Scientist: How does an antibody grip exposed beta strands, where small hydrophobic patches lie among charged and polar side chains that water already solvates? That is the problem on Cuticular protein 47Eg from Drosophila melanogaster.

The target sequence is: NEDANVLRAEQQVNVDGFAYAVELDNSVNVQQKGDLNGEEWVVKGSQSWTSPENVPVSIQYIADANGYQVVSANPPLPTPPPIPEAIQRSLEYIAAHPPSQ

The starting Fv is: VH: QVQLVQSGAEVKKPGSSVKVSCKASGGTFSNYAIHWVRQAPGQGLEWMGEIVPTVGHTDYNQRFKGRVTITADESTSTAYMELSSLRSEDTAVYYCARGTFLFITSDFDIWGQGTLVTVSS VL: DIVMTQTPLSLSVTPGQPASISCRSSQSLTLTFLPNTLHWYLQKPGQSPQLLIYEMSNRASGVPDRFSGSGSGTDFTLKISRVEAEDVGVYYCMQDLLTPDTFGQGTKLEIK

This is the structural model for those sequences.
Amino acid sequence: NEDANVLRAEQQVNVDGFAYAVELDNSVNVQQKGDLNGEEWVVKGSQSWTSPENVPVSIQYIADANGYQVVSANPPLPTPPPIPEAIQRSLEYIAAHPPSQ
Amino acid sequence: QVQLVQSGAEVKKPGSSVKVSCKASGGTFSNYAIHWVRQAPGQGLEWMGEIVPTVGHTDYNQRFKGRVTITADESTSTAYMELSSLRSEDTAVYYCARGTFLFITSDFDIWGQGTLVTVSS
Amino acid sequence: DIVMTQTPLSLSVTPGQPASISCRSSQSLTLTFLPNTLHWYLQKPGQSPQLLIYEMSNRASGVPDRFSGSGSGTDFTLKISRVEAEDVGVYYCMQDLLTPDTFGQGTKLEIK
Repeated sequence: NEDANVLRAEQQVNVDGFAYAVELDNSVNVQQKGDLNGEEWVVKGSQSWTSPENVPVSIQYIADANGYQVVSANPPLPTPPPIPEAIQRSLEYIAAHPPSQ
Repeated sequence: QVQLVQSGAEVKKPGSSVKVSCKASGGTFSNYAIHWVRQAPGQGLEWMGEIVPTVGHTDYNQRFKGRVTITADESTSTAYMELSSLRSEDTAVYYCARGTFLFITSDFDIWGQGTLVTVSS
Repeated sequence: DIVMTQTPLSLSVTPGQPASISCRSSQSLTLTFLPNTLHWYLQKPGQSPQLLIYEMSNRASGVPDRFSGSGSGTDFTLKISRVEAEDVGVYYCMQDLLTPDTFGQGTKLEIK
């Protein structure tokens, strides 16, 4: 949603992990955390918004060596959602900061 | 009300394996993570790993690298923890616990009753 | 691994008196707009651990309001305003900011 304004944003980045939260004034809320478990990056997160029909929507996900996976969605989704832009930025960060070895 | 019911106590010899089960009664694993935590006699709590049953995601404490395997059967609402190459220092009570909906932070709101595993020659 | 250090390791309290347990982490656990990754558990004698305080300051269901949690950064505190006989057991803090989840060593609370 390109017309939305950022109400709050936070990111914390270090060698072993990151945390990221964004809230927009159009009800979009994204929270995610990534950390390095052994040699594998694991990103866990949630995204929520209110639909044009005023229905609250939420998604919880994991991105790991098996890819992006929806753990839960409310209301339930008929197909997997596309990878959100915030997750794409997290994947780009991980690719730029590969684990040792 | 959801309860986590674990399998019974076991006595094992060094070098063998043990598999402990954890069944959700009165509910399901949907939208939760199942964690395994152990407590050696007179000692504190040590996190072993987790599984998210709906997608099969696992994380392990690297201290147990190669010895622990956590699995789940969503159809029976049962999680399993298998620890191999047992040593006497693996003698402990093994707990399963349920984590909340948010994967950013996970508080263990429901715990199983614990399973004593004794490793002795 | 994030190391969690509890003090004291043992505490003997007269009924009706306050108690305070400290937990220190080897790195900051506080995030401004995200849930705090610090939780407290109580293990009563002969029982499984039970959730007491989650996300630093929220009481779990059924936990009396004499229990409170606070803190920031690397320093966290669990307070009991008036200790009762049912409060005996071992108290553990835990972090889940980074894998592996780690617990403090535990603080044993006894009635004097």

Colleague: The structures are predicted, and each change's effect is inferred from a model's assessment of the interface, so nothing is measured. H: and L: mark the binder's heavy and light chains, each numbered sequentially; target residues have no prefix. Each mutant is built on and compared with the template, the best design so far.

Scientist: What comes of H:Thr54→Phe, L:Leu31→Lys and L:Leu98→Asn?

Colleague: They are disfavored by the calculation. In CDR-L1, lysine hydrogen-bonds to Gln12 but gives up leucine's packing on Ala19; in CDR-L3, asparagine hardly reaches Asp35. Those losses may outweigh the phenylalanine's closer contact with Val71.

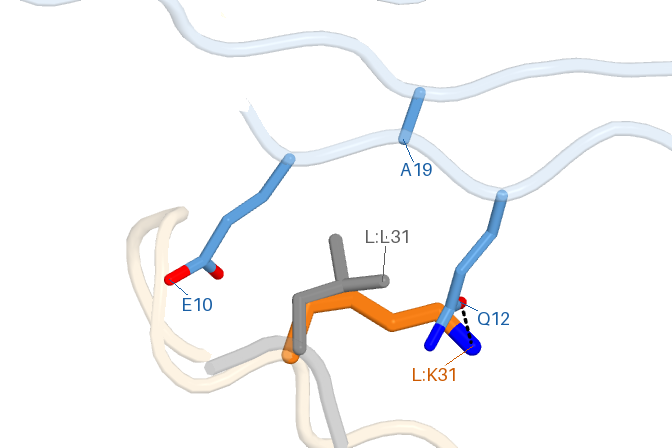
L:Leu31→Lys near Glu10, Gln12 and Ala19, with the old side chain gray, the new orange and target residues blue. In every panel, a dashed line is a polar contact in that particular model; the text goes by what most predictions agree on, which may be fewer bonds.

Scientist: And H:His57→Phe, H:Leu102→Thr and L:Leu97→Val?

Colleague: The calculation is indifferent, so the template stays. In CDR-H2, phenylalanine keeps histidine's packing and adds Lys44, but cannot hydrogen-bond to Asp64. New backbone bonds from H:Thr102 to Gln60 and L:Val97 to Lys33 may compensate.

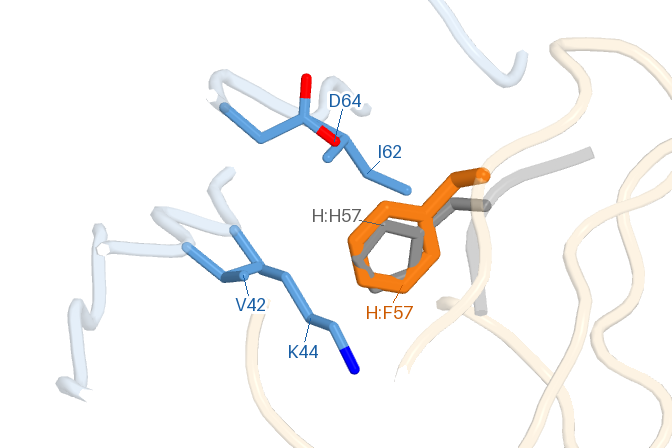
H:His57→Phe beside Val42, Lys44, Ile62 and Asp64.

Scientist: What about H:His57→Leu, H:Phe101→Glu and L:Asp96→Glu?

Colleague: That mutant is computed to be unfavorable. Leucine still covers Val42 and Ile62 but loses Asp64, and H:Glu101 in CDR-H3 loses the backbone bond to Gln60. L:Glu96 retains its bond to Lys33, which points suspicion toward the heavy chain.

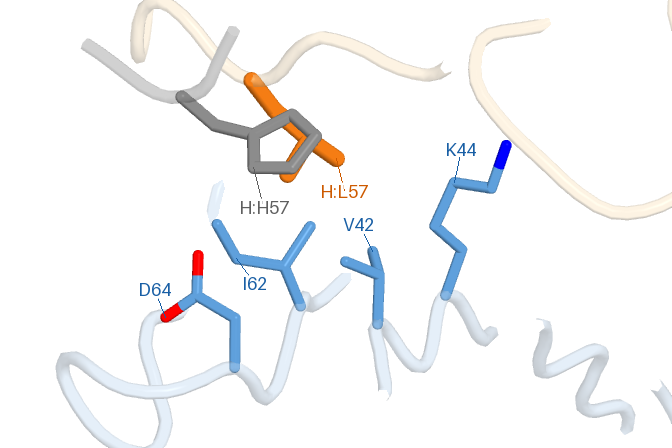
H:His57→Leu with Val42, Lys44, Ile62 and Asp64.

Scientist: How do H:Asn31→Gln, H:Phe103→Tyr and L:Thr99→Asn fare?

Colleague: They come out neutral. H:Gln31 still rests on Ser72, and H:Tyr103 remains peripheral. L:Asn99 loses threonine's side-chain hydrogen bond to Asp35 but preserves the backbone one.

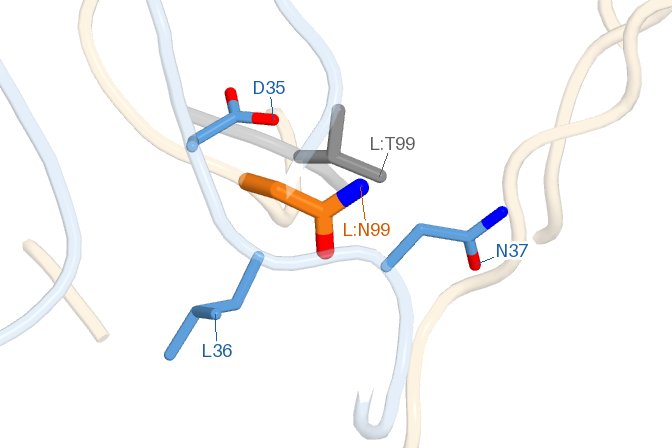
L:Thr99→Asn near Asp35, Leu36 and Asn37.

Scientist: Suppose we take H:Phe101→Trp with L:Phe33→Val.

Colleague: The pair is neither favored nor disfavored. Tryptophan trades the Gln60 backbone bond for broad packing that includes Tyr61, Ile62 and Val71. Valine loses contact with Arg8 and the backbone bond to Glu10, so gain and loss may cancel.

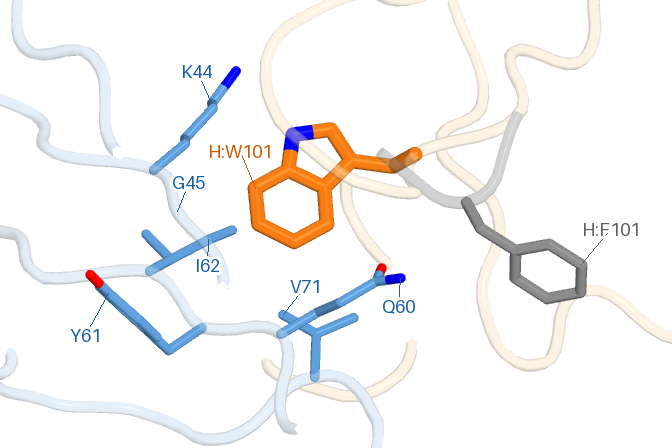
H:Phe101→Trp among Lys44, Gln60, Tyr61, Ile62 and Val71.

Scientist: And H:Thr54→Leu, L:Phe33→Tyr and L:Leu34→Ala?

Colleague: The calculation disfavors them. H:Leu54 meets Val71 and tyrosine keeps most of phenylalanine's contacts, but alanine is too short to cover Ala19, Ala21 and Gln31 as leucine does. Uncovering that patch is a plausible cost.

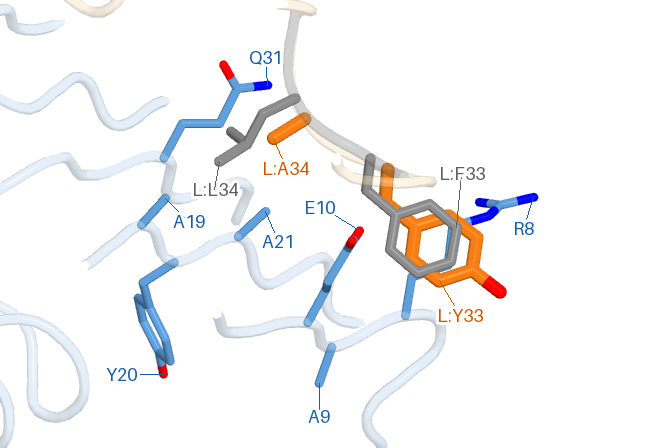
L:Phe33→Tyr and L:Leu34→Ala near Arg8, Glu10, Ala19, Ala21 and Gln31.

Scientist: What happens with L:Asp96→Glu and L:Thr99→Lys?

Colleague: The computed result is essentially unchanged. Both keep their backbone bonds, to Lys33 and Asp35 respectively, although the new lysine approaches the like charges of Lys33 and Lys44. Backbone bonds need no particular side chain, which may explain the tolerance.

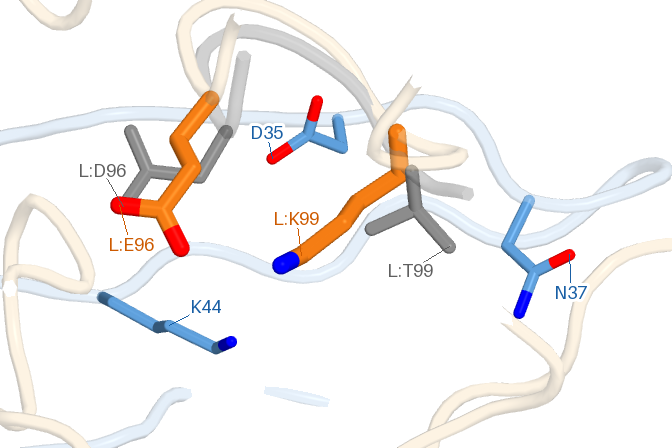
L:Thr99→Lys and L:Asp96→Glu with Asp35, Asn37 and Lys44.

Scientist: What about L:Leu34→Phe and L:Leu98→His?

Colleague: This pair is favored by the calculation and enters the template. Phenylalanine keeps Ala19 and Gln31 while exchanging Ala21 for Tyr20 and Gln32. Where leucine simply leans on Asp35, histidine also hydrogen-bonds to it and reaches Gly17 and Phe18. Flat rings may suit a surface left open by alanine and glycine, though neither change can be credited alone.

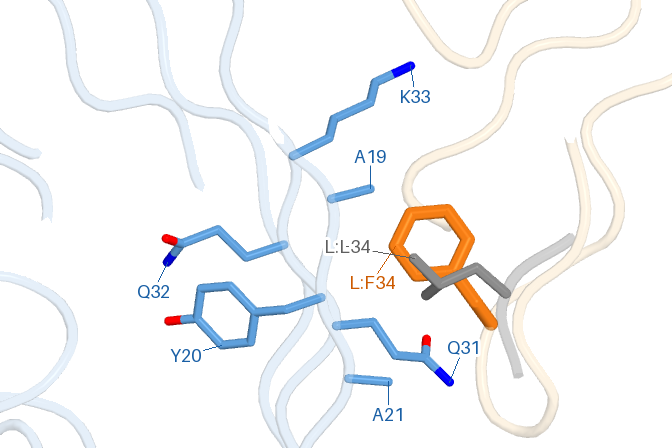
L:Leu34→Phe beside Ala19, Tyr20, Ala21, Gln31 and Gln32.

Scientist: How about H:Ile104→Arg, L:Phe33→Gln and L:Phe34→Ser?

Colleague: Together they are computed to be unfavorable. Arginine loses isoleucine's packing on Gln31, Gly45 and Ser46 and its backbone bond to Lys33. The light-chain replacements only graze Glu10, abandoning the surface both rings cover. Lost nonpolar burial is a likely reason.

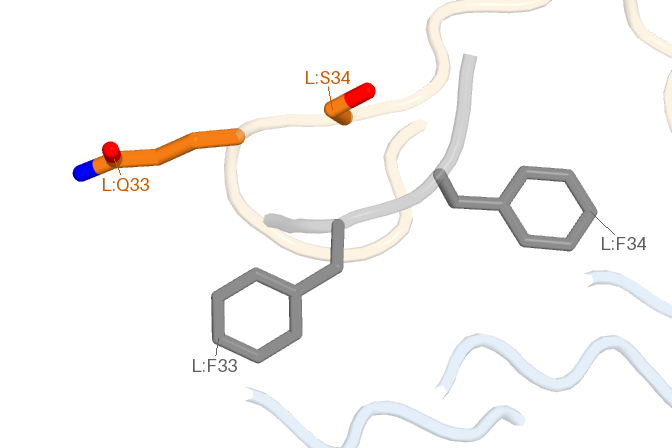
L:Phe33→Gln and L:Phe34→Ser, with the old binder overlaid on the new pose and no target residue close enough to draw.

Scientist: And H:Val52→Phe, L:His98→Trp and L:Thr99→Asn?

Colleague: That combination is disfavored. Tryptophan reaches Gln12 and Asn14 but forfeits the Asp35 hydrogen bond, while H:Phe52 swaps Val71 for Lys44. L:Asn99 keeps threonine's contacts. No single culprit is evident.

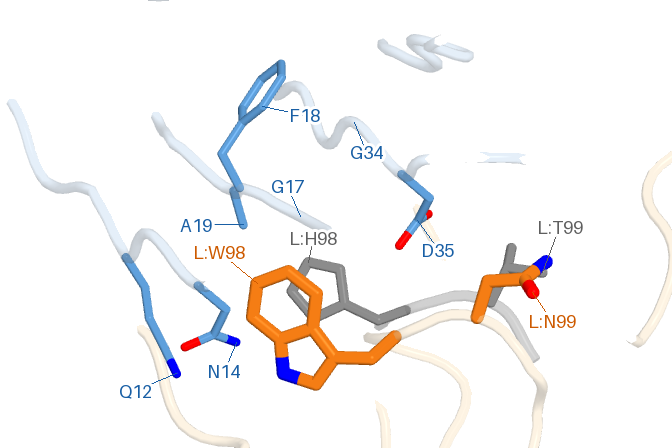
L:His98→Trp and L:Thr99→Asn near Gln12, Asn14, Gly17, Phe18 and Asp35.

Scientist: What do H:Leu102→Asn, H:Ile104→Met and L:His98→Asn do?

Colleague: They make little computed difference. The heavy-chain changes drop backbone bonds to Gln60 and Lys33, and L:Asn98 only brushes Gly17 and Asp35. H:Asn31 gains a bond to Gln60, but the contacts don't fully explain the tolerance.

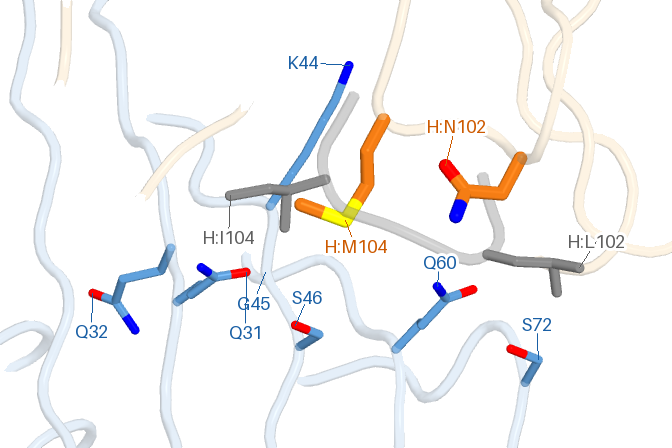
H:Ile104→Met and H:Leu102→Asn with Gln31, Gly45, Ser46 and Gln60.

Scientist: Consider L:Gln27→Pro, L:Thr30→Asn and L:His98→Tyr.

Colleague: The calculation puts them level with the template. Proline loses glutamine's bond to Asn14, and L:Asn30 stays marginal. Tyrosine leaves Asp35 but hydrogen-bonds to Gln12 and Asn14, perhaps making up the difference.

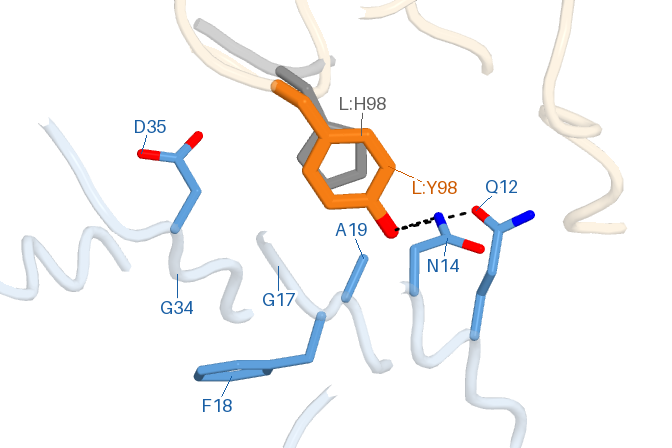
L:His98→Tyr among Gln12, Asn14, Gly17, Phe18 and Asp35.

Scientist: And H:Phe29→Leu, H:Ile104→Val and L:Thr32→Lys?

Colleague: Neutral again. Neither residue at H:29 steadily touches the target, and lysine keeps only the backbone bond to Glu10. Valine loses isoleucine's contacts, but nearby H:Leu102 settles against Lys33 and Lys44, possibly filling in.

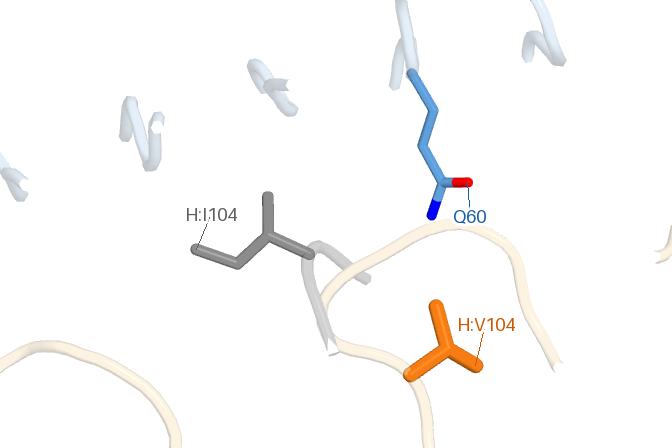
H:Ile104→Val near Gln60, with the old binder overlaid on the new pose.

Scientist: What comes of H:Leu102→Asn, L:Thr32→Glu and L:Thr99→Leu?

Colleague: This mutant is computed to be favorable and becomes the template. L:Leu99 keeps threonine's hold on Asp35 and extends to Asn37. L:Glu32 retains only the backbone bond to Glu10, while neighboring L:Phe33 regains its own; H:Asn102 loses its bond to Gln60. Leucine's added packing may help, but its effect isn't isolated.

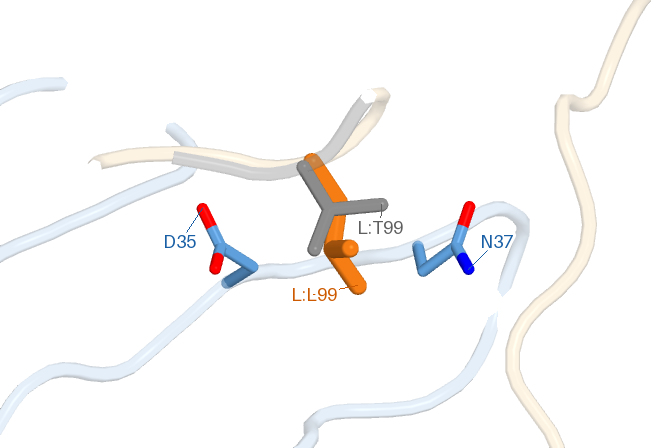
L:Thr99→Leu beside Asp35 and Asn37.

Scientist: How do H:Ile104→Val, L:Phe33→Asn and L:His98→Phe fare?

Colleague: The calculation shows no preference. Valine loses the Lys33 bond, asparagine trades Arg8 and Glu10 for a hydrogen bond to Asn29, and L:Phe98 exchanges Asp35 for Ala19. Histidine's bond to Asp35 thus seems replaceable.

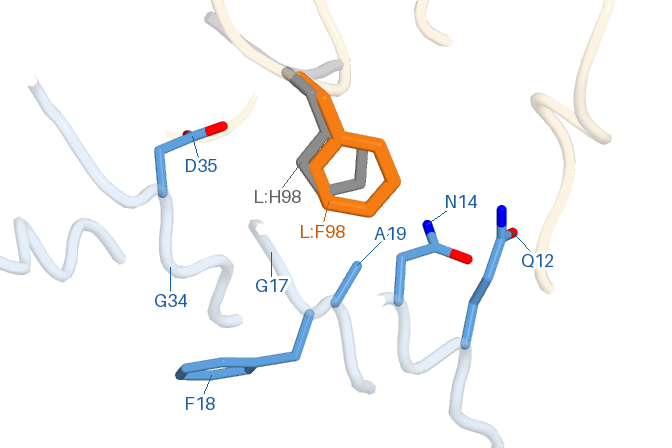
L:His98→Phe near Gly17, Phe18, Ala19 and Asp35.

Scientist: And H:Phe101→Ala, H:Ile104→Val and H:Asp107→Trp, all in CDR-H3?

Colleague: They are slightly favored by the calculation and carried forward. Alanine relinquishes Val71, which H:Asn31 picks up. Valine keeps Gln31 and the Lys33 backbone bond, touching Gly45 instead of Gln32. Position H:107 makes no lasting contact either way. The loop may simply settle better; the contacts leave the cause unclear.

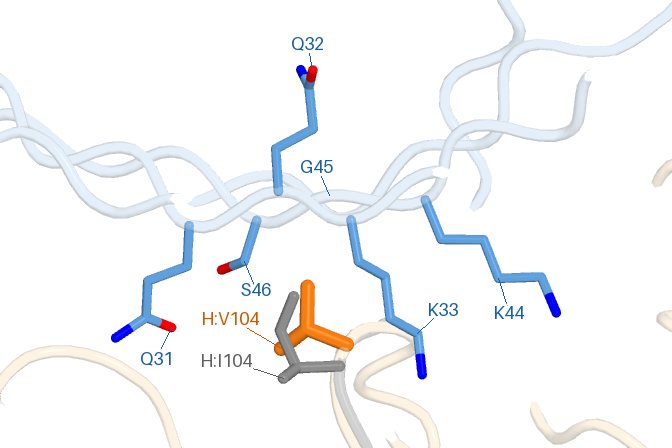
H:Ile104→Val with Gln31, Gln32, Lys33 and Gly45.

Scientist: What about H:His57→Lys, H:Asp59→Lys and L:Phe33→Trp?

Colleague: They are strongly disfavored. H:Lys57 forms a salt bridge with Asp64 but leaves Val42, and tryptophan loses the Gln31 backbone bond. H:Lys59 pairs with Asp35 yet puts a positive charge beside Lys44, the aspartate's former partner. Since some neutral mutants also lose that salt bridge, repulsion may matter more than its absence.

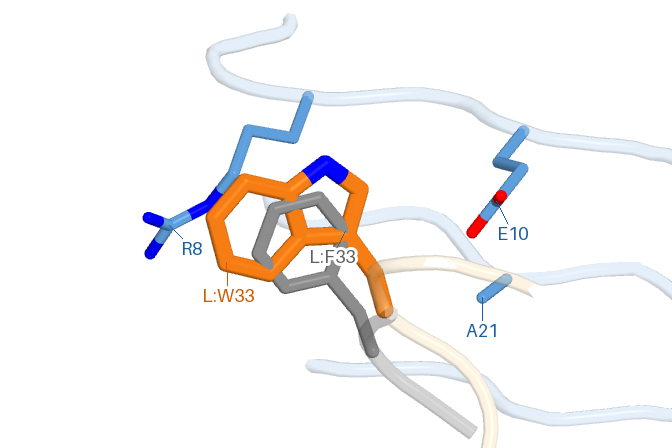
L:Phe33→Trp beside Arg8, Glu10 and Ala21.

Scientist: And H:His57→Asn with L:Glu32→Lys?

Colleague: That pair is computed to be neutral. Asparagine packs less widely than histidine but preserves the Ile62 contact and Asp64 hydrogen bond. L:32 holds Glu10 through a backbone bond before and after, perhaps explaining why charge reversal is tolerated.

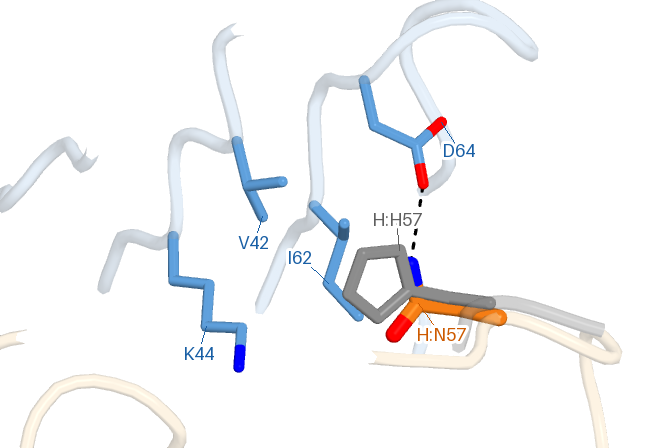
H:His57→Asn near Val42, Lys44, Ile62 and Asp64.

Scientist: What happens with H:His57→Arg, L:Glu32→Asn and L:Phe34→Ser?

Colleague: The mutant is computed to be highly unfavorable. Arginine keeps Val42 and Ile62 and forms a salt bridge with Asp64, while asparagine adds a bond to Glu10. Serine, however, loses the ring's packing on Ala19, Tyr20, Gln31 and Gln32. Every mutant with a small residue at L:34 is disfavored, suggesting that patch matters, although other changes always accompany it.

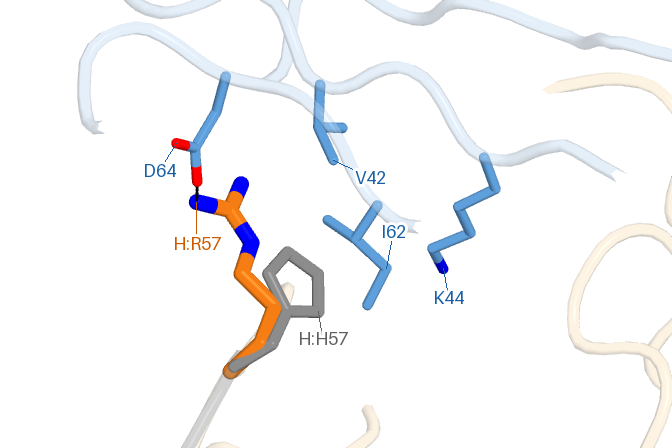
H:His57→Arg with Val42, Lys44, Ile62 and Asp64.

Scientist: Which design is best overall?

Colleague: The one carrying H:Phe101→Ala, H:Leu102→Asn, H:Ile104→Val, H:Asp107→Trp, L:Thr32→Glu, L:Leu34→Phe, L:Leu98→His and L:Thr99→Leu. It is strongly favored over the start, and its interface is predicted with confidence.

Its sequence is: VH: QVQLVQSGAEVKKPGSSVKVSCKASGGTFSNYAIHWVRQAPGQGLEWMGEIVPTVGHTDYNQRFKGRVTITADESTSTAYMELSSLRSEDTAVYYCARGTANFVTSWFDIWGQGTLVTVSS VL: DIVMTQTPLSLSVTPGQPASISCRSSQSLTLEFFPNTLHWYLQKPGQSPQLLIYEMSNRASGVPDRFSGSGSGTDFTLKISRVEAEDVGVYYCMQDLHLPDTFGQGTKLEIK

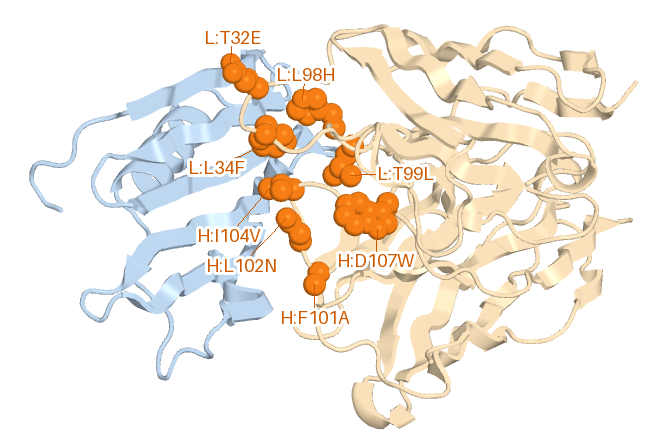
The whole final complex, with the target pale blue, the binder pale orange and side chains that differ from the start as orange spheres.

Scientist: So what does this target want from a binder?

Colleague: The predictions favor covering its strands with nonpolar and aromatic side chains while preserving backbone hydrogen bonds to Glu10, Lys33 and Asp35. In the light chain, that means phenylalanine at L:34 over Ala19 and Gln31, a moderate-sized ring such as histidine at L:98 against Gly17 and Phe18, and leucine at L:99 reaching Asn37. L:32 accepts either charge.

In the heavy chain, the favored design places H:Phe103 against Ile62 and Val71, a branched hydrophobic residue at H:104, and histidine at H:57 bonding to Asp64, though asparagine and phenylalanine appear tolerated there. Acidic H:Glu50 and H:Asp59 face Lys44.

Because the changes come in groups, the cautions are inferences: the predictions argue against shrinking L:34 and against positive charges at H:57, H:59, H:104 or L:31, even where a new salt bridge or hydrogen bond forms.